# Side-chain changes in an antibody against a Mycoplasmopsis thioredoxin domain-containing protein

The target was a thioredoxin domain-containing protein from Mycoplasmopsis, or possibly one domain of it: MKEVIWKEIEPIIYNEHNKDTIYFLEFISKWNQEWKVMNKIIQKVEEYFKNNNKVVFLQIDADESSLFNNLNSNFEVIRIPTHIIMVNKKIIFKGYDNYPKEIFIDVITNILN

The starting binder was an antibody Fv: VH: QVQLQQSGPELVRPGASVKMSCKASGYDISIYFMHWVKQRPGQALEWIGMIMLLIDQTTLNQKFRGKATLNVDKSSNTAYMQLSSLTSEDSAVYYCARRSLGDSYWGQGTTLTVSS VL: DIQMTQSPASLSASVGETVTITCRASENINNQLTWYQQKQGKSPQLLVYNANNLAEGVPSRFSGSGSGTQFSLKINSLQPEDFGGYFCQHYGKKPWTFGGGTKLEVK

Predicted structure:
Amino acid sequence: MKEVIWKEIEPIIYNEHNKDTIYFLEFISKWNQEWKVMNKIIQKVEEYFKNNNKVVFLQIDADESSLFNNLNSNFEVIRIPTHIIMVNKKIIFKGYDNYPKEIFIDVITNILN
Amino acid sequence: QVQLQQSGPELVRPGASVKMSCKASGYDISIYFMHWVKQRPGQALEWIGMIMLLIDQTTLNQKFRGKATLNVDKSSNTAYMQLSSLTSEDSAVYYCARRSLGDSYWGQGTTLTVSS
Amino acid sequence: DIQMTQSPASLSASVGETVTITCRASENINNQLTWYQQKQGKSPQLLVYNANNLAEGVPSRFSGSGSGTQFSLKINSLQPEDFGGYFCQHYGKKPWTFGGGTKLEVK
């Protein structure tokens, strides 16, 4: 999963040219290792969609981005990790718990089809 | 172990409504899509729609808009389907199914008979 | 809606024979096709997903193939428990329609 700087990726995600791109955003922290369990699950989801250029997986540092506990953000990053699936500037999925890979696959497939 | 237990057979008159249930065990019903399927003898199966409470998503086949209403009750771990304005064409076996990639869990079916 | 044309509607075969069932989609569905088995009076059981992936616990004598609009289910060396109903369902563009089904009967 590609780690990105929020300030650099945010204009791309909200660009009209990318309205059909599905973004999987994983919010992590350098000070917390608990997200690494879910990272392996998300890698399997990323592998499932590897040949679909409409599905993009991004890892974001919640502290560096200033999104952790940010009351002005719709992502509500209040725990690490936070899983976000979004398309067309809209959050479709927001989750904090451990999920099996098929939940993410099912949600993304529903958006694609 | 994942199991889906559907409500028993229904015999109803035309014009009535019916609400059938699908109780899940072995998993949290709210985090998976629950599908509903209609089966009439001599006809292809029909996908009615699906619902996932976690993301507040309900999708119906256009053919069943105005006919079927889907709901999930997280506290009882039970999915519901209501059929309205019943006609003889609604007489069928109805299945609930948790369908995901590589896995499929189906209820035993609920037989609905609409008889004048 | 995407139409699924399944053939044959009925098929007679003996134990030990190899049979093939087909589904044709009216539009491209890539590999987004599922095969089910349904015994009379029972709920469907998953056989194949993504056109050619065998579901867990399904015997290796079953195989799926195809992509785009043309798909097949093959059953090698039929066993007594293989007789019953078979149908496909796509999960491309909604609604997710089914094939008309195939009744596989003992000769």

The site centred on the target's C-terminal helix, which offered acidic E102 and D106, hydrophobic I103, I105 and V107, and polar N110. Around it lay target Y48 on another helix, F93 on a strand, Y99 and P100 in a loop, and the terminal N113. The heavy-chain CDR loops covered the C-terminal helix and F93, while the light chain reached target Y48, N110 and N113. Numbering runs sequentially along each chain.

All structures and effects on binding described here came from computational prediction, and none was measured.

## 1. Heavy-chain L54I

Heavy-chain L54, in CDR-H2, rested against target F93. Changing it to isoleucine was flagged as probably neutral for predicted affinity, so the starting design stayed.

I54 gave up that packing and only grazed target Y99. Apparently the leucine's contact was dispensable when a similarly sized aliphatic residue took its place.

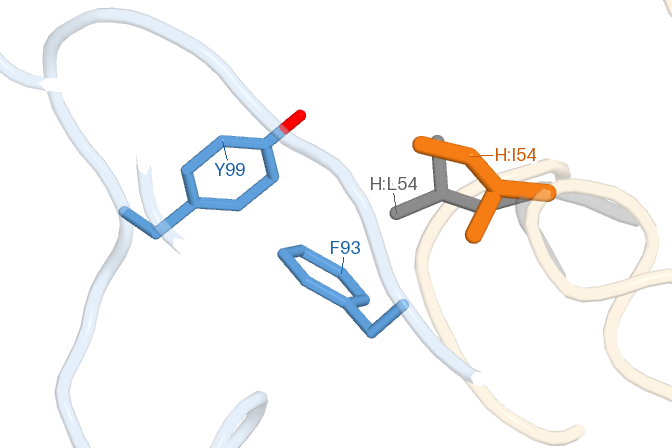
Heavy-chain L54I near target F93 and Y99, with the old side chain gray, the new one orange and target residues blue. These views use one predicted model apiece and draw its polar contacts as dashes; the description keeps to bonds found in a majority of the models.

## 2. Heavy-chain S100R

In CDR-H3, heavy-chain S100 lightly brushed target E102 and D106. The S100R variant was predicted to lose a great deal of affinity and was dropped.

The antibody could no longer be placed reliably on the target. Arginine looks attractive beside two carboxylates, but there was probably too little room for it.

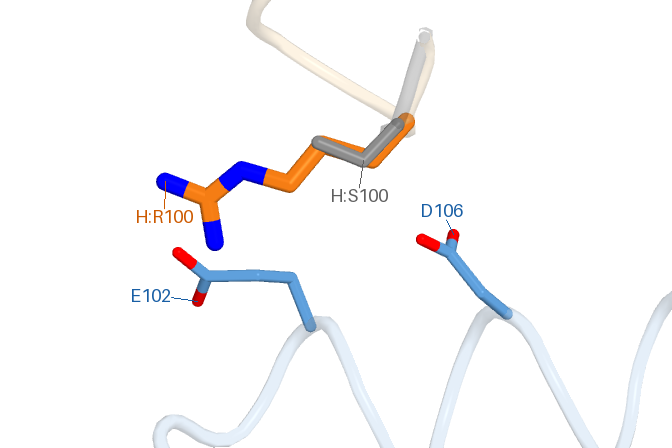
Heavy-chain S100R laid onto the earlier design's pose, with target E102 and D106.

## 3. Heavy-chain R99K

Heavy-chain R99, also in CDR-H3, made marginal contact with target D106. With the change to lysine, predicted affinity rose, and this candidate became the best design so far.

K99 kept the positive charge and the same faint contact. Its slimmer tip may have fitted the base of the loop better, though the contacts did not explain the gain.

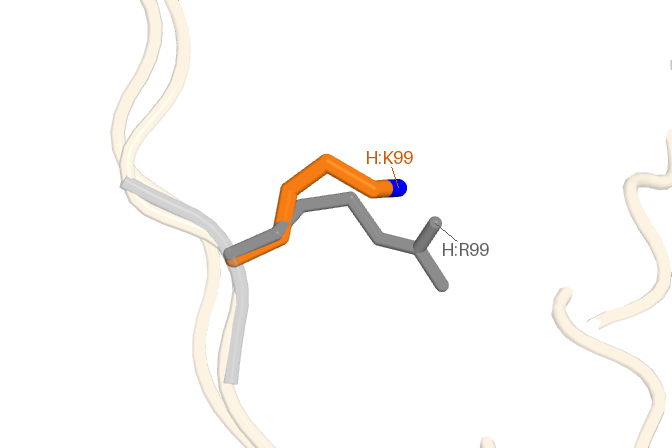
Close-up of heavy-chain R99K.

## 4. Heavy-chain T58I

Heavy-chain T58, in CDR-H2, had no consistent contact with the target. Under T58I, modelled binding was essentially unaffected, and threonine was retained.

I58 did not engage the target either, which probably explains the indifference. Elsewhere, the hydrogen bond from light-chain N50 to target Y48 disappeared at no evident cost.

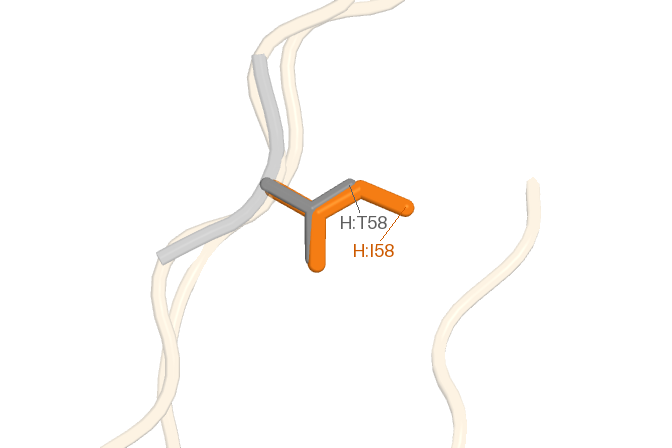
Close-up of heavy-chain T58I.

## 5. Heavy-chain Q57S

The neighbouring heavy-chain Q57 just reached target N110. The Q57S variant's predicted grip was tighter than before, and the change was carried forward with heavy-chain R99K.

S57 still only skimmed target N110, so no new contact accounted for the result. A shorter, less flexible side chain may simply have been easier to accommodate at the rim.

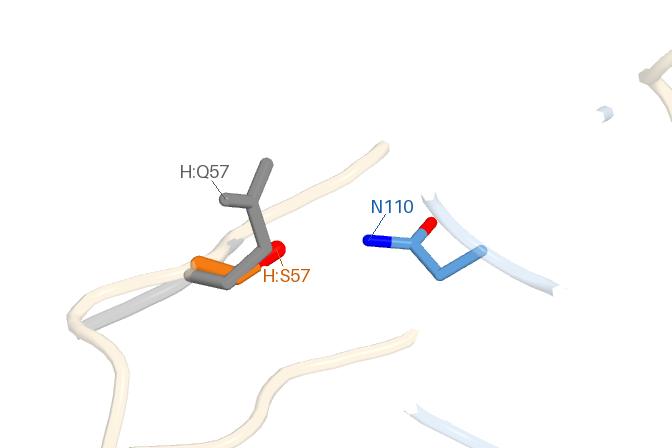
Heavy-chain Q57S beside target N110.

## 6. Heavy-chain L54F

This candidate put phenylalanine in place of heavy-chain L54, which lay against target F93. It was flagged for a large predicted loss of affinity, and leucine stayed.

F54 formed no aromatic stack and found no lasting target contact. Since isoleucine had been tolerated, the likely problem was the size and rigidity of the ring.

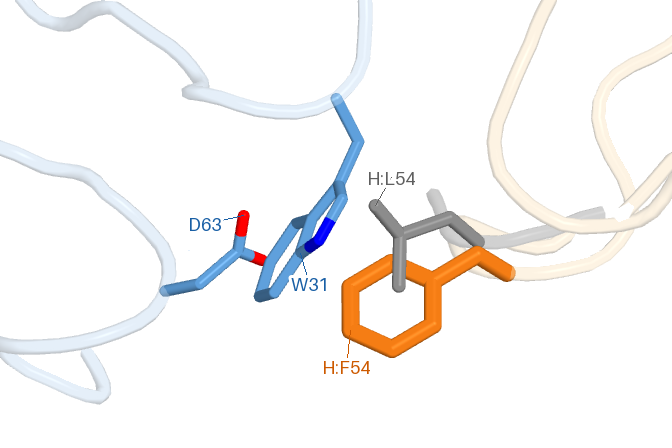
Heavy-chain L54F, with the old binder laid onto the new pose and target W31 and D63 drawn.

## 7. Light-chain N50L

Light-chain N50, in CDR-L2, both packed against target Y48 and hydrogen-bonded to it. The N50L variant was expected to lose much of its affinity and was set aside.

No dependable binding arrangement emerged. Leucine is close to asparagine in size, but its side chain cannot hydrogen-bond. That bond had vanished harmlessly in candidate 4, however, so the amide's flat shape or general polarity may have mattered more.

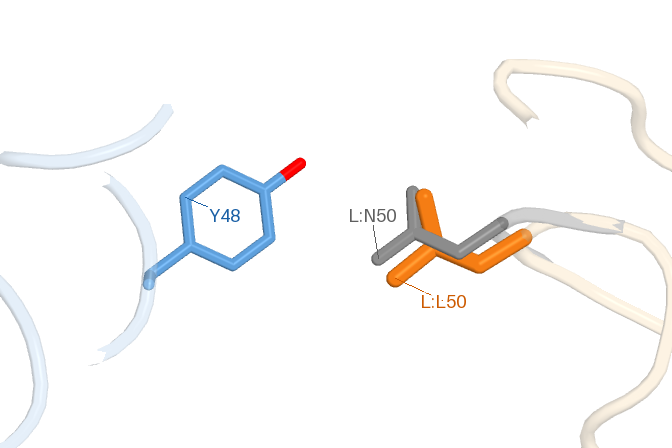
Light-chain N50L beside target Y48.

## 8. Heavy-chain F33W

Heavy-chain F33, in CDR-H1, lay across target D106 and N110, one helical turn apart. When it became tryptophan, computed affinity fell sharply, and the change was discarded.

The geometry of the complex became uncertain. The larger indole plausibly could not fit where a phenyl ring had sat against the helix.

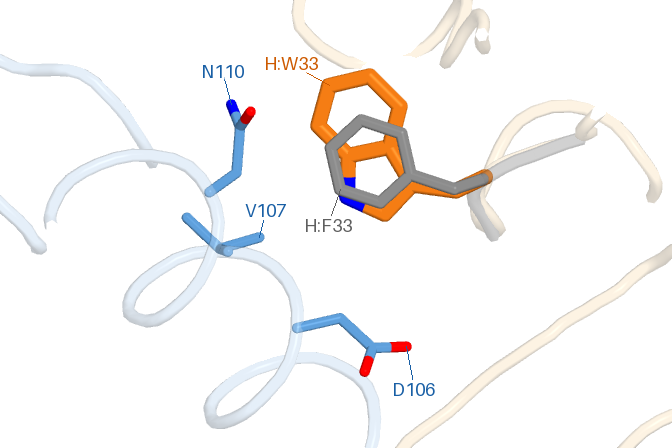
Heavy-chain F33W laid onto the earlier design's pose, with target D106, V107 and N110.

## 9. Heavy-chain S100R

With heavy-chain R99K/Q57S in place, heavy-chain S100 now packed against target E102 and hydrogen-bonded to target D106. Under S100R in this background, predicted binding was far worse, so serine remained.

As in candidate 2, there was no trustworthy placement of the antibody. The result in both backgrounds suggested a tight space, where complementary charge could not make up for bulk.

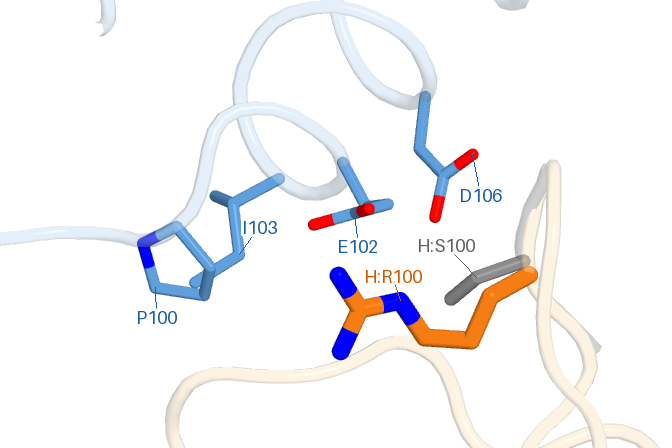
Heavy-chain S100R among target P100, E102, I103 and D106.

## 10. Heavy-chain D103Y

Heavy-chain D103, in CDR-H3, held its negative charge close to that of target E102. The D103Y variant's modelled grip was looser than before, and aspartate was kept.

The tyrosine made no stable target contact. Heavy-chain K99 gained a salt bridge to target D106 and heavy-chain L101 gained packing against target E102, but heavy-chain S100 lost its hydrogen bond to target D106. The aspartate may have supported a loop conformation worth more than the apparent repulsion cost.

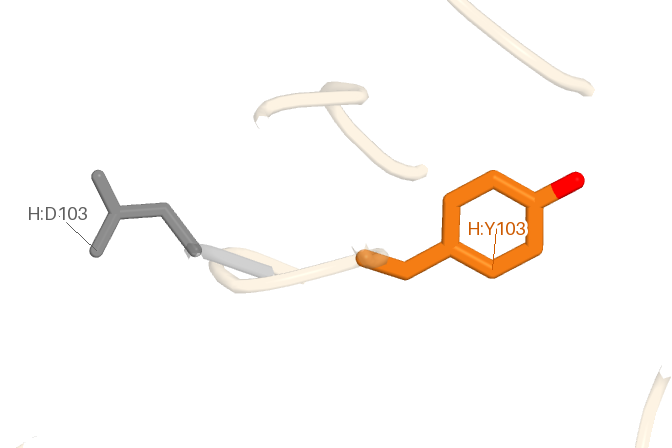
Heavy-chain D103Y, with the old binder laid onto the new pose.

## 11. Light-chain K94T

Light-chain K94, in CDR-L3, hydrogen-bonded to both the backbone and the side chain of target N110 and leaned on target N113. K94T was flagged for a steep drop in predicted affinity and went no further.

The variant had no well-defined position on the target. Threonine was presumably too short to replace a lysine that reached out and tethered the end of the helix.

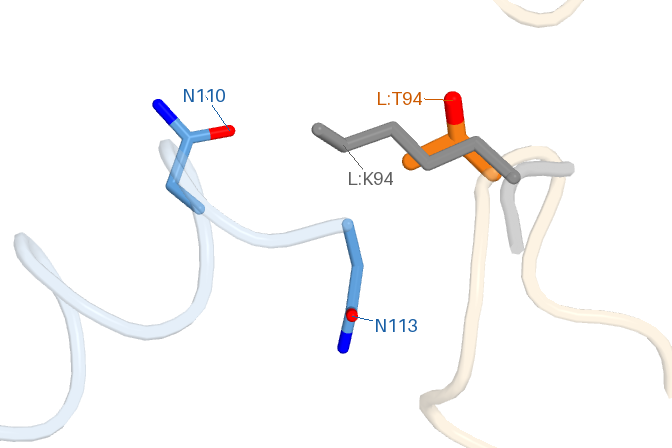
Light-chain K94T laid onto the earlier design's pose, with target N110 and N113.

## 12. Heavy-chain Y32F

Heavy-chain Y32, in CDR-H1, packed against target I103. The Y32F variant, lacking only the hydroxyl, was predicted to lose affinity and was not adopted.

F32 preserved the packing, so the contacts left the loss unexplained. The hydroxyl may have suited the polar surroundings near target E102.

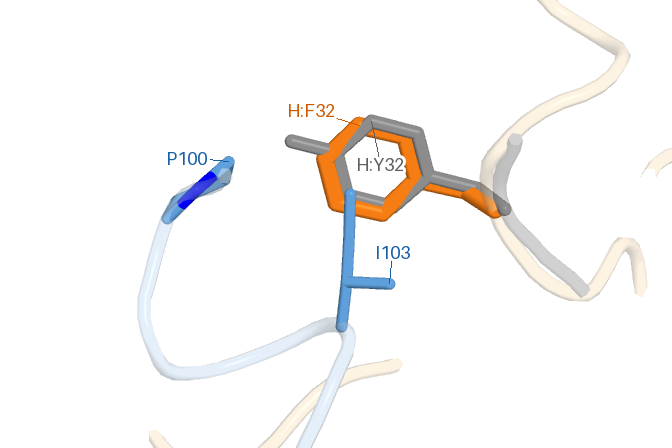
Heavy-chain Y32F with target P100 and I103.

## 13. Heavy-chain M50K

Heavy-chain M50, in CDR-H2, sat against target N110. With lysine there, predicted affinity fell a long way, and methionine stayed.

The complex could not be modelled with confidence. Both side chains are long and flexible, so a likely cause was the cost of burying a charge, perhaps worsened by light-chain K94 converging on the same target residue.

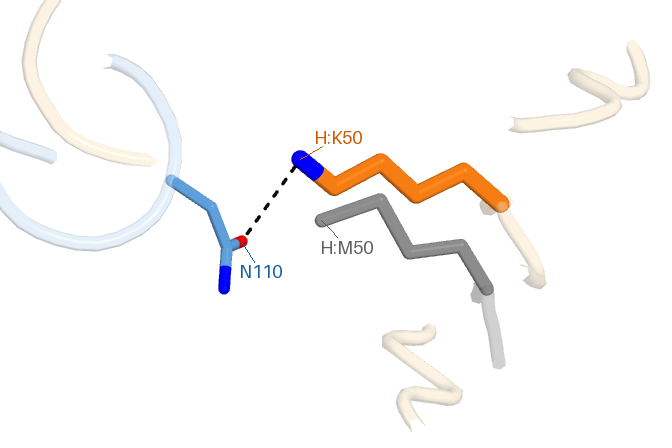
Heavy-chain M50K beside target N110.

## 14. Heavy-chain F33H

Here histidine replaced heavy-chain F33, the ring covering target D106 and N110. Under F33H, computed binding was much worse, and the candidate was rejected.

No convincing docked arrangement was found. With both a larger ring and a smaller, more polar one disfavoured, the position seemed to need phenylalanine's particular size and hydrophobicity.

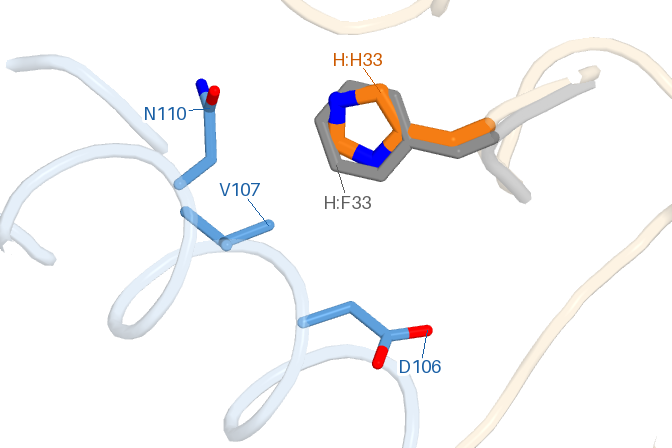
Heavy-chain F33H laid onto the earlier design's pose, with target D106, V107 and N110.

## 15. Heavy-chain L101H

Heavy-chain L101, in CDR-H3, nestled against target Y48 and I105. The L101H variant's predicted grip was tighter, making it the best design so far.

H101 kept both contacts, added packing against target E102 and made a backbone hydrogen bond to target D106. Heavy-chain Y32 also gained a hydrogen bond to target E102, while heavy-chain S100 lost its bond to target D106. A flat, polar ring probably suited this border between hydrophobic and acidic surface.

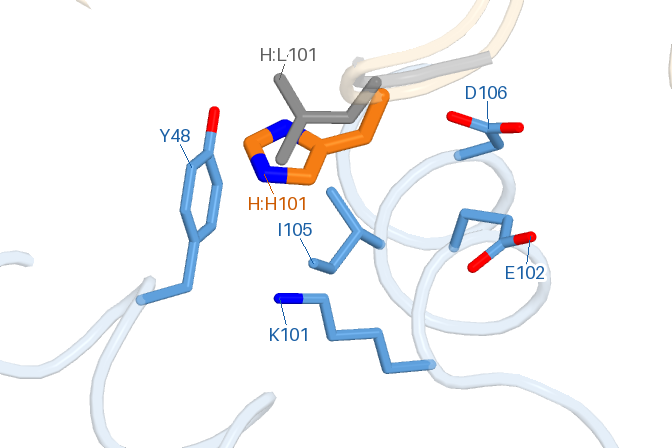
Heavy-chain L101H among target Y48, K101, E102, I105 and D106.

## 16. Light-chain G92T

Light-chain G92, in CDR-L3, made only glancing contact with target N113. G92T was flagged for a large loss of predicted affinity, so glycine was retained.

T92 made a backbone hydrogen bond to target N113. Heavy-chain S100 regained its bond to target D106, and heavy-chain Y32 lost its bond to target E102. These exchanges hardly explained so large a loss; perhaps the loop needed a backbone conformation that threonine adopts poorly.

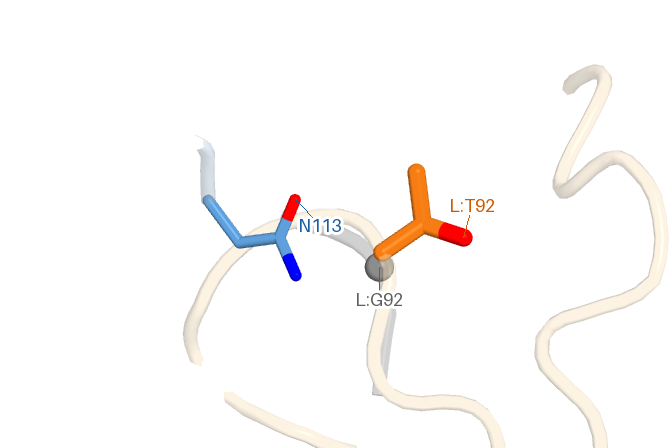
Light-chain G92T beside target N113.

## 17. Heavy-chain Y32N

Heavy-chain Y32 now packed against target E102 and I103 and hydrogen-bonded to the former. The Y32N variant was predicted to lose affinity heavily, and tyrosine stayed.

The binding mode was left unresolved. Asparagine is polar but lacks the ring and its reach. Together with Y32F, this suggested that both ring and hydroxyl contributed.

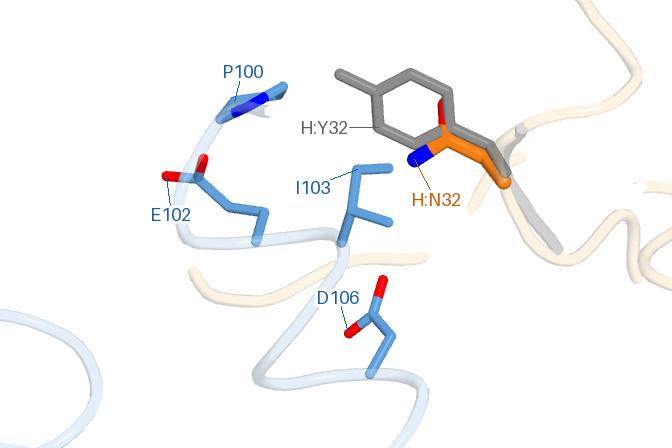
Heavy-chain Y32N with target P100, E102, I103 and D106.

## The final design and what the target wants

The best design overall carried heavy-chain Q57S/R99K/L101H and an unchanged light chain: VH: QVQLQQSGPELVRPGASVKMSCKASGYDISIYFMHWVKQRPGQALEWIGMIMLLIDSTTLNQKFRGKATLNVDKSSNTAYMQLSSLTSEDSAVYYCARKSHGDSYWGQGTTLTVSS VL: DIQMTQSPASLSASVGETVTITCRASENINNQLTWYQQKQGKSPQLLVYNANNLAEGVPSRFSGSGSGTQFSLKINSLQPEDFGGYFCQHYGKKPWTFGGGTKLEVK

It was predicted to bind far better than the starting design, and its interface was modelled with confidence.

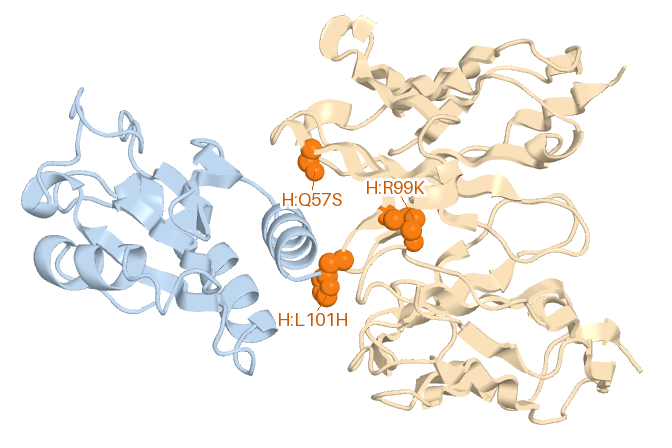
The whole final complex, with the target pale blue, the binder pale orange and side chains that differ from the start as orange spheres.

The predictions favoured a close fit along the target's C-terminal helix, with a particular ring at each of three heavy-chain positions: tyrosine at 32 for target E102 and I103, phenylalanine at 33 for target D106 and N110, and histidine at 101 where target Y48 and I105 meet the acidic patch. Uncharged heavy-chain M50 suited target N110. Heavy-chain M52, L54 and I55 covered the hydrophobic patch at target F93 and V107, though only position 54 was varied, accepting isoleucine but not phenylalanine.

In the light chain, the models preferred a small amide at 50 against target Y48, glycine at 92, and a long hydrogen-bond donor at 94 for target N110. Among the supporting heavy-chain positions, they favoured serine at 57 and 100, lysine at 99 and aspartate at 103.

The predictions argued against adding bulk at heavy-chain 33, 54 or 100, placing a positive charge at heavy-chain 50, and trimming heavy-chain Y32 or light-chain K94. Charge alone was a poor guide to the acidic patch, since neither adding an arginine nor removing a nearby aspartate improved modelled binding.